# A nanobody on the helical face of ClpS

The surface this nanobody covered on ClpS, the ATP-dependent Clp protease adapter of the Rhizobium/Agrobacterium group, was a largely nonpolar patch formed by two helices and neighbouring loops. All structures and effects described here came from a prediction model, and real binding may differ.

Target sequence: MSENDTTIKPKTKTRPKLARPKLYKVILLNDDYTPREFVILVLKAVFHMSEETGYRMMMTAHKLGVCVVVVCARDIAETKAKEATDLGKQAGFPLMFTTEPEE

Starting nanobody: QVQLVESGGGLVQPGGSLRLSCAASRSISGIDFSGWYRQAPGKERESVASHFLSGSTHYADSVKGRFTISRDNAKNTVYLQMNSLKPEDTAVYYCTTLSVSSRVLSWGQGTQVTVSS

Predicted starting complex, target first:
Amino acid sequence: MSENDTTIKPKTKTRPKLARPKLYKVILLNDDYTPREFVILVLKAVFHMSEETGYRMMMTAHKLGVCVVVVCARDIAETKAKEATDLGKQAGFPLMFTTEPEE
Amino acid sequence: QVQLVESGGGLVQPGGSLRLSCAASRSISGIDFSGWYRQAPGKERESVASHFLSGSTHYADSVKGRFTISRDNAKNTVYLQMNSLKPEDTAVYYCTTLSVSSRVLSWGQGTQVTVSS
């Protein structure tokens, strides 16, 4: 039998670690009304993405309905999601970013 | 921070045309997004037309084929050409701009457009 087991098992002991703060996803929701270039602009402005990365994130949301754009601490995720959503609202588009726990 | 001043509004008959101007206090050549919006009495402000640095444009369904957004970088001005005006187009018209670095929309004070016989 060819071994598909990882043949080197790690040593068994990891130290217990202090509980880490729960991380949150920031999620871009697809909509049919916000111009694609505006979505990319928000991704560049709020999430500091390159044009290319912003395009890929926007297209992921278009194809799959949603795209996780970043995973970070709760307060940062909520702040960035609100900032990005508020830009859409100010510009009169239904652009929506939400947050949810990463598990 | 960009200051924006709209002009070109006024009273016009149905079927008529107006050209709105939005003069910017700073160069607009690097502005990523410009938009025209309108607000009629008792209604919420709505997007009318958008212009992106790439040259792409986007229009509300209610104005497609009648309105054209454009910009002139040499004059630091964004325009809205409004043709075939209808009474339903009566509103205060506002322009706005946004750049990646600012992350805040800049707004003008508005210009009134009234379409009435």
């Amino acid at each position: 039998m060819s071994e598909n087991d990882t043949t080197i098992k790690p040593k068994t002991k990891t130290r217990p670690k202090l509980a880490r703060p729960k991380l949150y996803k920031v999620i871009l929701l697809n909509d049919d009304y916000t111009p694609r270039e505006f979505v990319i602009l928000v991704l560049k402005a709020v999430f500091h993405m390159s044009e290319e990365t912003g395009y890929r994130m926007m297209m992921t949301a278009h194809k799959l309905g949603v795209c996780v754009v970043v995973v970070c601490a709760r307060d940062i995720a909520e702040t960035k999601a609100k900032e990005a959503t508020d830009l859409g609202k100010q510009a009169g588009f239904p652009l929506m970013f939400t947050t949810e726990p990463e598990e | 921070q960009v200051q924006l001043v709209e002009s070109g509004g006024g009273l016009v008959q149905p079927g008529g045309s107006l050209r709105l101007s939005c003069a910017a206090s700073r160069s607009i050549s690097g502005i990523d997004f410009s938009g025209w919006y309108r607000q009629a009495p008792g209604k919420e402000r709505e997007s009318v037309a958008s212009h992106f640095l790439s040259g792409s444009t986007h229009y509300a369904d209610s104005v497609k084929g009648r309105f054209t957004i454009s910009r002139d970088n040499a004059k630091n001005t964004v325009y809205l050409q409004m043709n075939s005006l209808k009474p339903e187009d009566t509103a205060v018209y506002y322009c706005t701009t946004l750049s990646v670095s600012s992350r805040v929309l800049s707004w003008g004070q508005g210009t009134q457009v009234t379409v009435s016989s």

Residues are numbered sequentially along each chain, not by an antibody scheme. Every swap was made in the binder, on the best design so far.

## 1. F33Y and R103G

F33, in CDR1, rested against target F38 and L41. R103, in CDR3, hydrogen-bonded to the backbone of target A45 and formed a salt bridge with E83, but lay near the like-charged K80. On this prediction, the pair would make binding stronger, and both swaps were kept.

Y33 retained the phenylalanine's contacts, G103 only grazed target A45 and L87, and binder S47 met target F93. Relief of charge repulsion may have helped, but neither swap was tested alone.

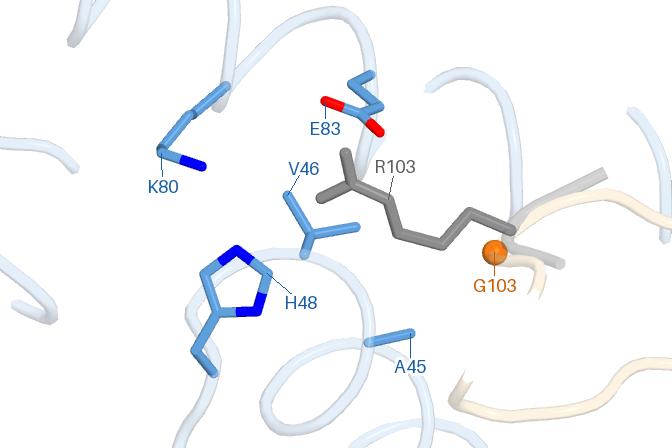
R103G near target A45, K80 and E83, with the old side chain in gray, the new in orange and target residues in blue. Throughout, dashed lines are the polar contacts of just the one model drawn; the discussion ignores those that don't recur across predictions.

## 2. L105W

L105, in CDR3, lay against target Q90 and A91. Under the L105W variant, interaction with the target was predicted to be strongly disfavoured, and leucine stayed.

Tryptophan added contacts with target F38 and L87 and a hydrogen bond to Q90. These gains did not explain the result, though the bulky ring may have strained the fit.

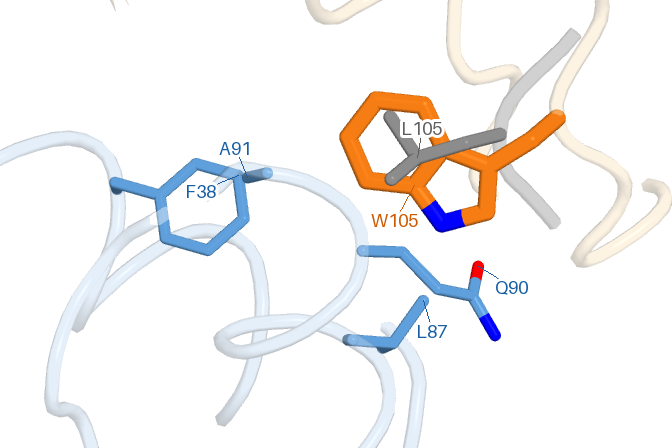
L105W with target F38, L87, Q90 and A91.

## 3. V100F and L105V

In CDR3, V100 touched target K44, while L105 touched Q90 and A91. The variant's modelled engagement with the target faded sharply, and it was discarded.

No reliable bound arrangement emerged. One side chain had grown and the other shrunk, and this step could not separate their effects.

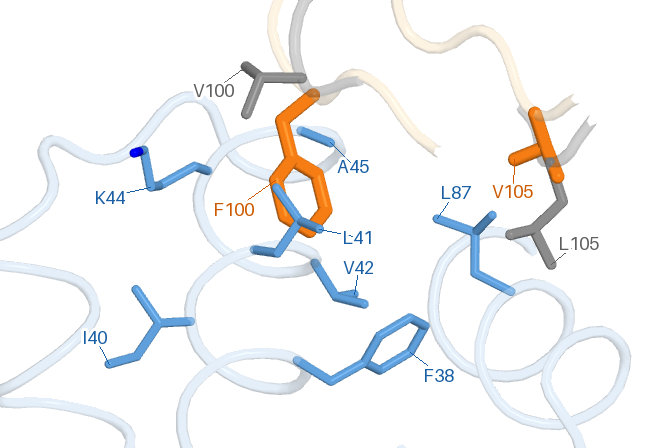
V100F and L105V laid onto the earlier design's pose, near target L41, K44, A45 and L87.

## 4. Y33K

The binder's Y33 leaned on target F38 and L41. On this prediction, Y33K would make binding much weaker, so tyrosine remained.

The model could not place the variant with confidence. A flexible, charged lysine was probably a poor substitute for a ring on this nonpolar patch.

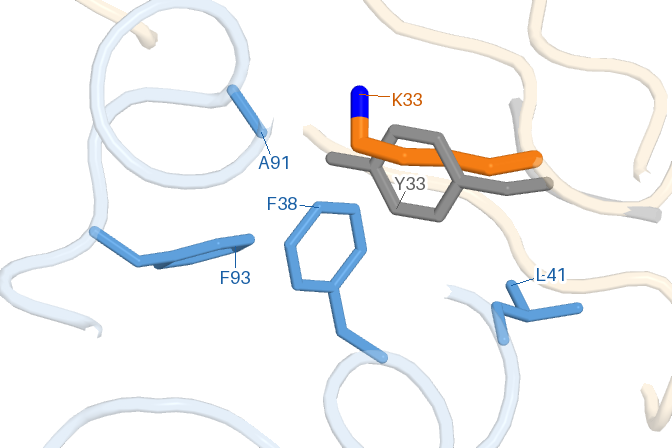
Y33K with target F38, L41, A91 and F93.

## 5. F52I and G103F

F52, in CDR2, covered target P35, E37 and F38, whereas G103 only brushed A45 and L87. With both swaps, interaction was computed to be heavily disfavoured, and neither was kept.

The complex had no dependable geometry. Losing the flat ring at 52 or crowding the loop at 103 could each have been responsible.

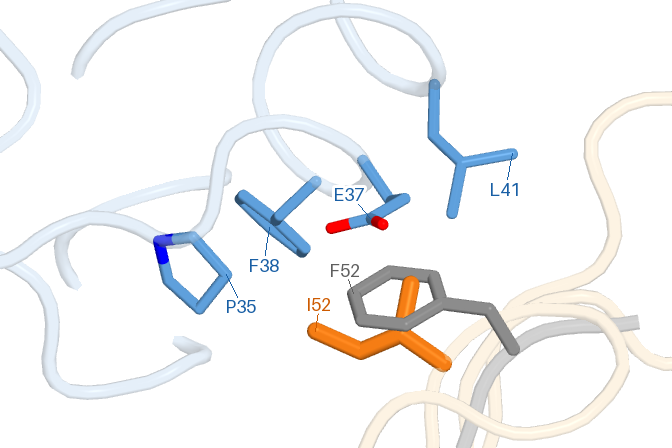
F52I beside target P35, E37, F38 and L41.

## 6. S34M

S34, in CDR1, had no lasting contact with ClpS. The variant's predicted engagement remained about steady, and the swap was not adopted.

Methionine also stayed clear of the target, consistent with the lack of effect.

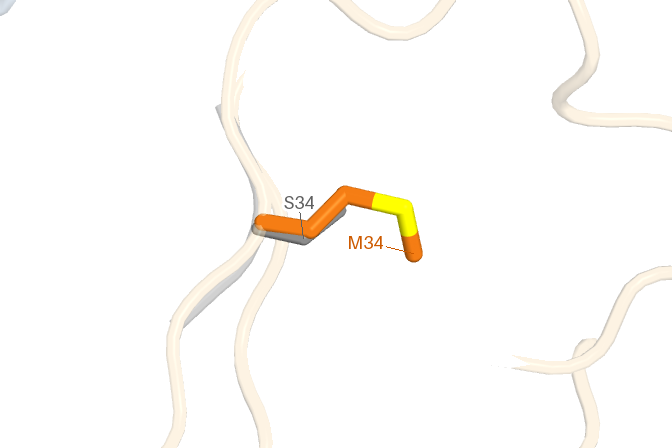
S34M, with no target residue close enough to be drawn.

## 7. V100F

The binder's V100 sat against target K44. On this prediction, V100F alone would make binding far weaker, and valine was retained.

The binding mode again became uncertain, so this swap could by itself account for step 3. The ring was probably too large to fit against the helix.

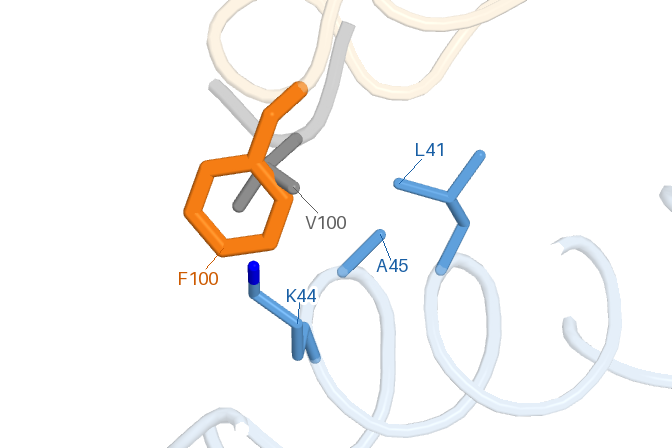
V100F beside target L41, K44 and A45.

## 8. G30D and L105T

G30, in CDR1, made no regular target contact, and L105 lay against target Q90 and A91. Under this variant, interaction was predicted to be favoured, and it became the best design so far.

D30 stayed off the target and T105 only skimmed Q90, but other contacts shifted. Binder Y33 left target L41 for A91 and F93. Binder S47 gained a backbone-to-backbone hydrogen bond with target G92, while binder Y37 lost its bond to the A91 backbone. The smaller threonine may have let the nanobody settle differently, although a contribution from D30 could not be excluded.

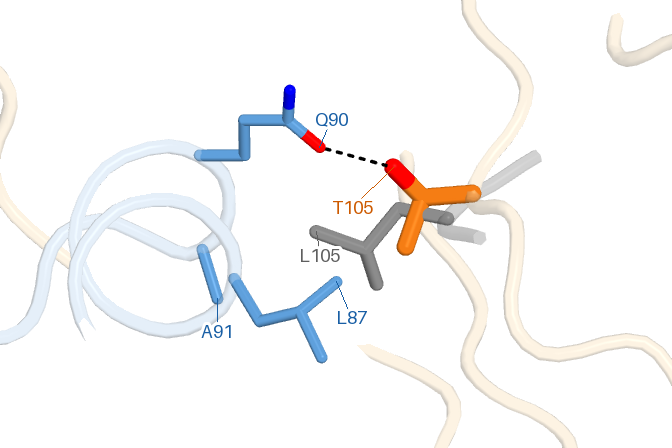
L105T with target L87, Q90 and A91.

## 9. D32V and F52Y

D32, in CDR1, touched target L41, and F52 spanned P35, E37, F38 and L41. The variant's computed engagement fell away steeply, and both swaps were dropped.

No trustworthy placement was found. The added hydroxyl may have lacked room, or the branched valine may have disturbed CDR1.

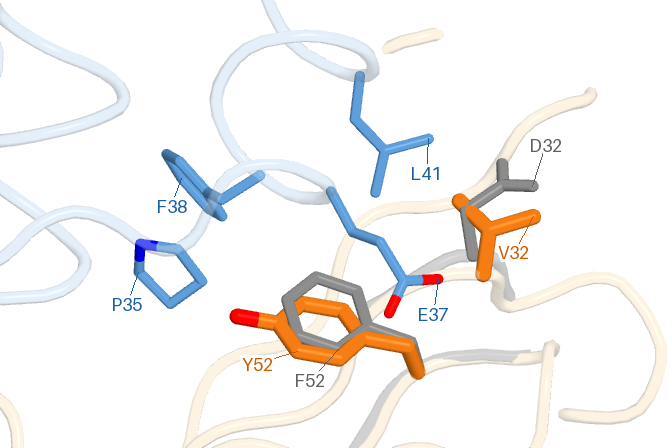
F52Y and D32V laid onto the earlier design's pose, near target P35, E37, F38 and L41.

## 10. L98W

L98, in CDR3, nestled against target F38 and L87. On this prediction, L98W would make binding much weaker, so leucine stayed.

The model settled on no clear complex. A space between the helices that suited leucine was probably too tight for an indole ring.

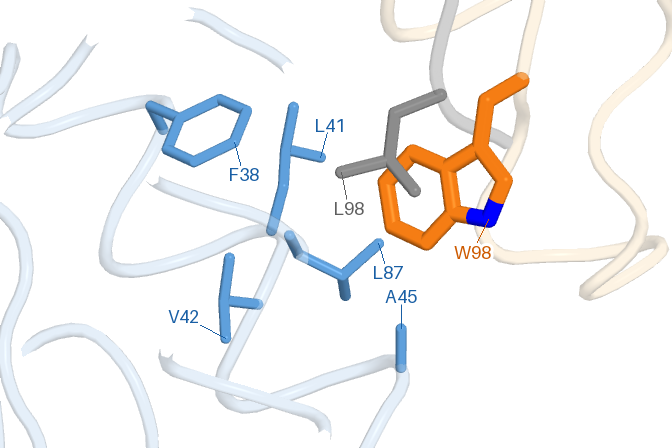
L98W among target F38, L41, V42, A45 and L87.

## 11. Y33F and S56I

Binder Y33 contacted target F38, A91 and F93, while S56, in CDR2, hydrogen-bonded to target E37. With this pair, interaction was expected to be strongly disfavoured, and the variant was set aside.

Its position on ClpS was uncertain. Both swaps removed a hydroxyl. Isoleucine could not donate serine's hydrogen bond, a plausible cause, but Y33F may also have mattered.

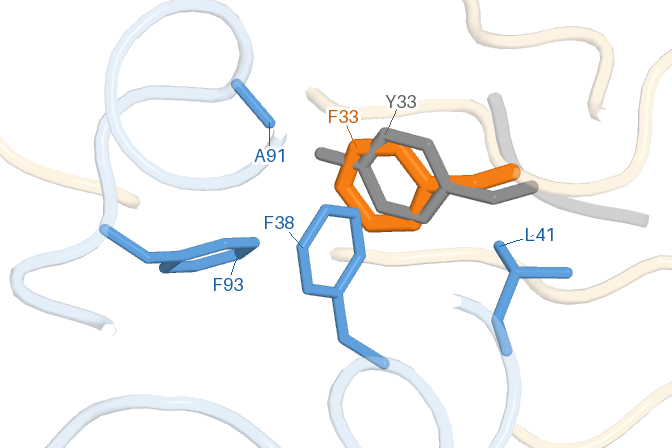
Y33F with target F38, L41, A91 and F93.

## 12. S34M

S34 still had no consistent target contact in the binder that now carried D30 and T105. This time the variant's predicted engagement intensified, and it became the best design so far.

M34 did not engage ClpS either, so contacts offered no explanation. It may have supported the binder's own structure in a way that, given step 6, depended on the intervening swaps.

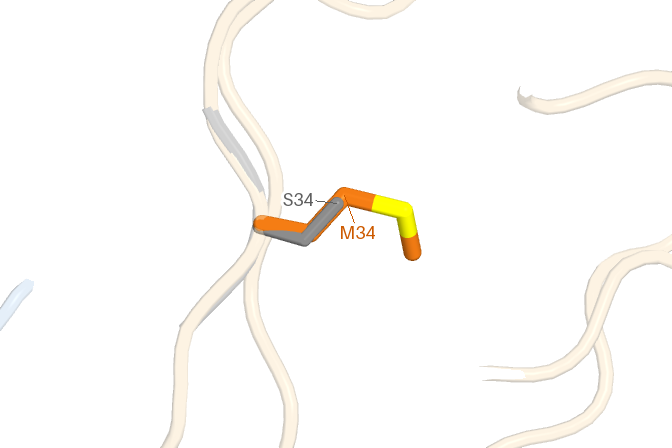
S34M, with no target residue near enough to be shown.

## 13. S54D and V100A

S54, in CDR2, hydrogen-bonded to target E37, and V100 now lay along L41, K44 and A45. On this prediction, the pair would make binding far weaker, and neither was carried forward.

D54 put a negative charge beside target E37, while A100 scarcely reached valine's partners. Repulsion and lost packing probably both contributed, in unknown shares.

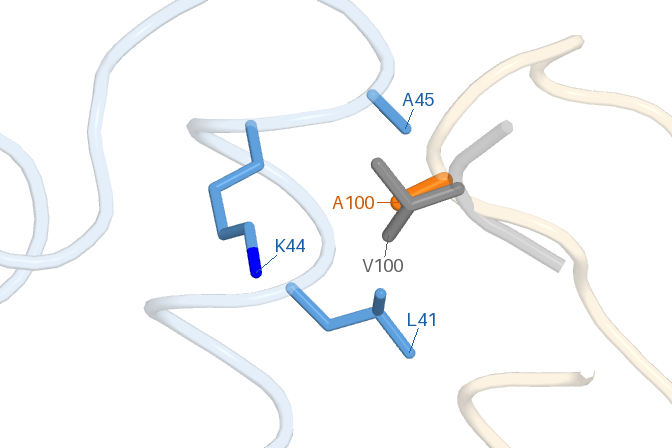
V100A beside target L41, K44 and A45.

## 14. D32S

The binder's D32 rested on target L41. Under the D32S variant, interaction was predicted to be disfavoured, and aspartate stayed.

Serine still touched target L41, so the contacts left the decline unexplained. Aspartate may have helped shape CDR1.

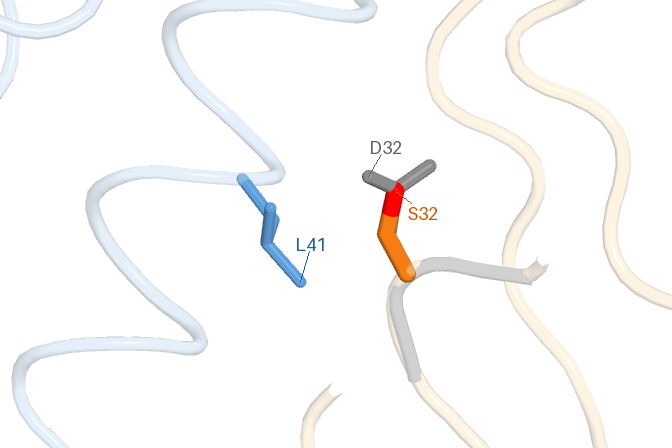
D32S next to target L41.

## 15. L98Y

The binder's L98 sat among target F38, L41 and L87. The variant's modelled engagement faded markedly, and leucine was kept.

As with tryptophan, no convincing complex formed, suggesting that this site had too little room for a large, rigid ring.

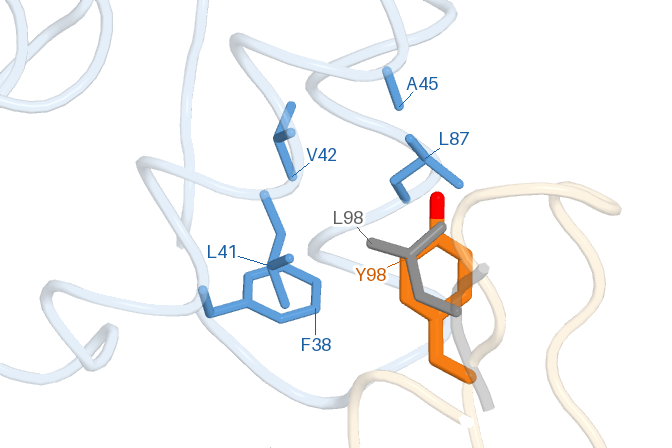
L98Y among target F38, L41, V42, A45 and L87.

## 16. S50T

S50, in CDR2, lightly touched target P35 and F93. On this prediction, S50T would make binding much weaker, and serine remained.

The variant could not be positioned reliably. Even one extra methyl group may have crowded this spot.

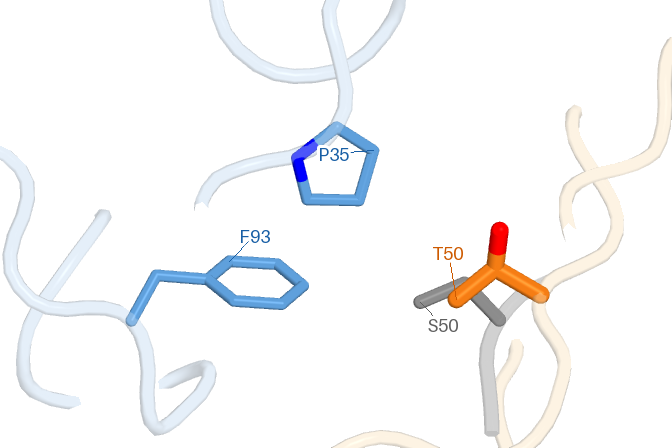
S50T near target P35 and F93.

## What the target favours

The best design overall came from step 12 and carried G30D, F33Y, S34M, R103G and L105T. Its interface was confidently modelled, and its predicted binding was far better than the starting nanobody's.

Final nanobody: QVQLVESGGGLVQPGGSLRLSCAASRSISDIDYMGWYRQAPGKERESVASHFLSGSTHYADSVKGRFTISRDNAKNTVYLQMNSLKPEDTAVYYCTTLSVSSGVTSWGQGTQVTVSS

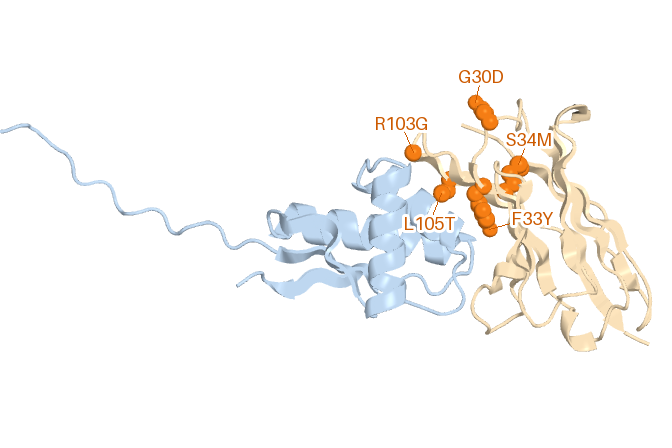
The whole final complex, with the target in pale blue, the binder in pale orange and side chains that differ from the start as orange spheres.

The predictions favoured closely fitted nonpolar side chains over target F38, L41 and L87 and the adjoining surface: aromatic rings at binder positions 33 and 52, leucine at 98 and valine at 100. Target E37 was served by the hydroxyls of binder S54 and S56. Framework residues held the other edge, with binder R45 and S47 hydrogen-bonding to the backbone of target Q90 and G92, respectively, and binder Y37 and W107 resting on target A91 and Q90.

Elsewhere in the binder, the predictions favoured aspartate at 32, serine at 50 and, in the later background, methionine at 34. Small residues at 103 and 105 accompanied gains, though only in paired swaps. The predictions argued against large rings at 98, 100 and 105, lysine at 33 and, less certainly, an acidic or nonpolar residue facing target E37.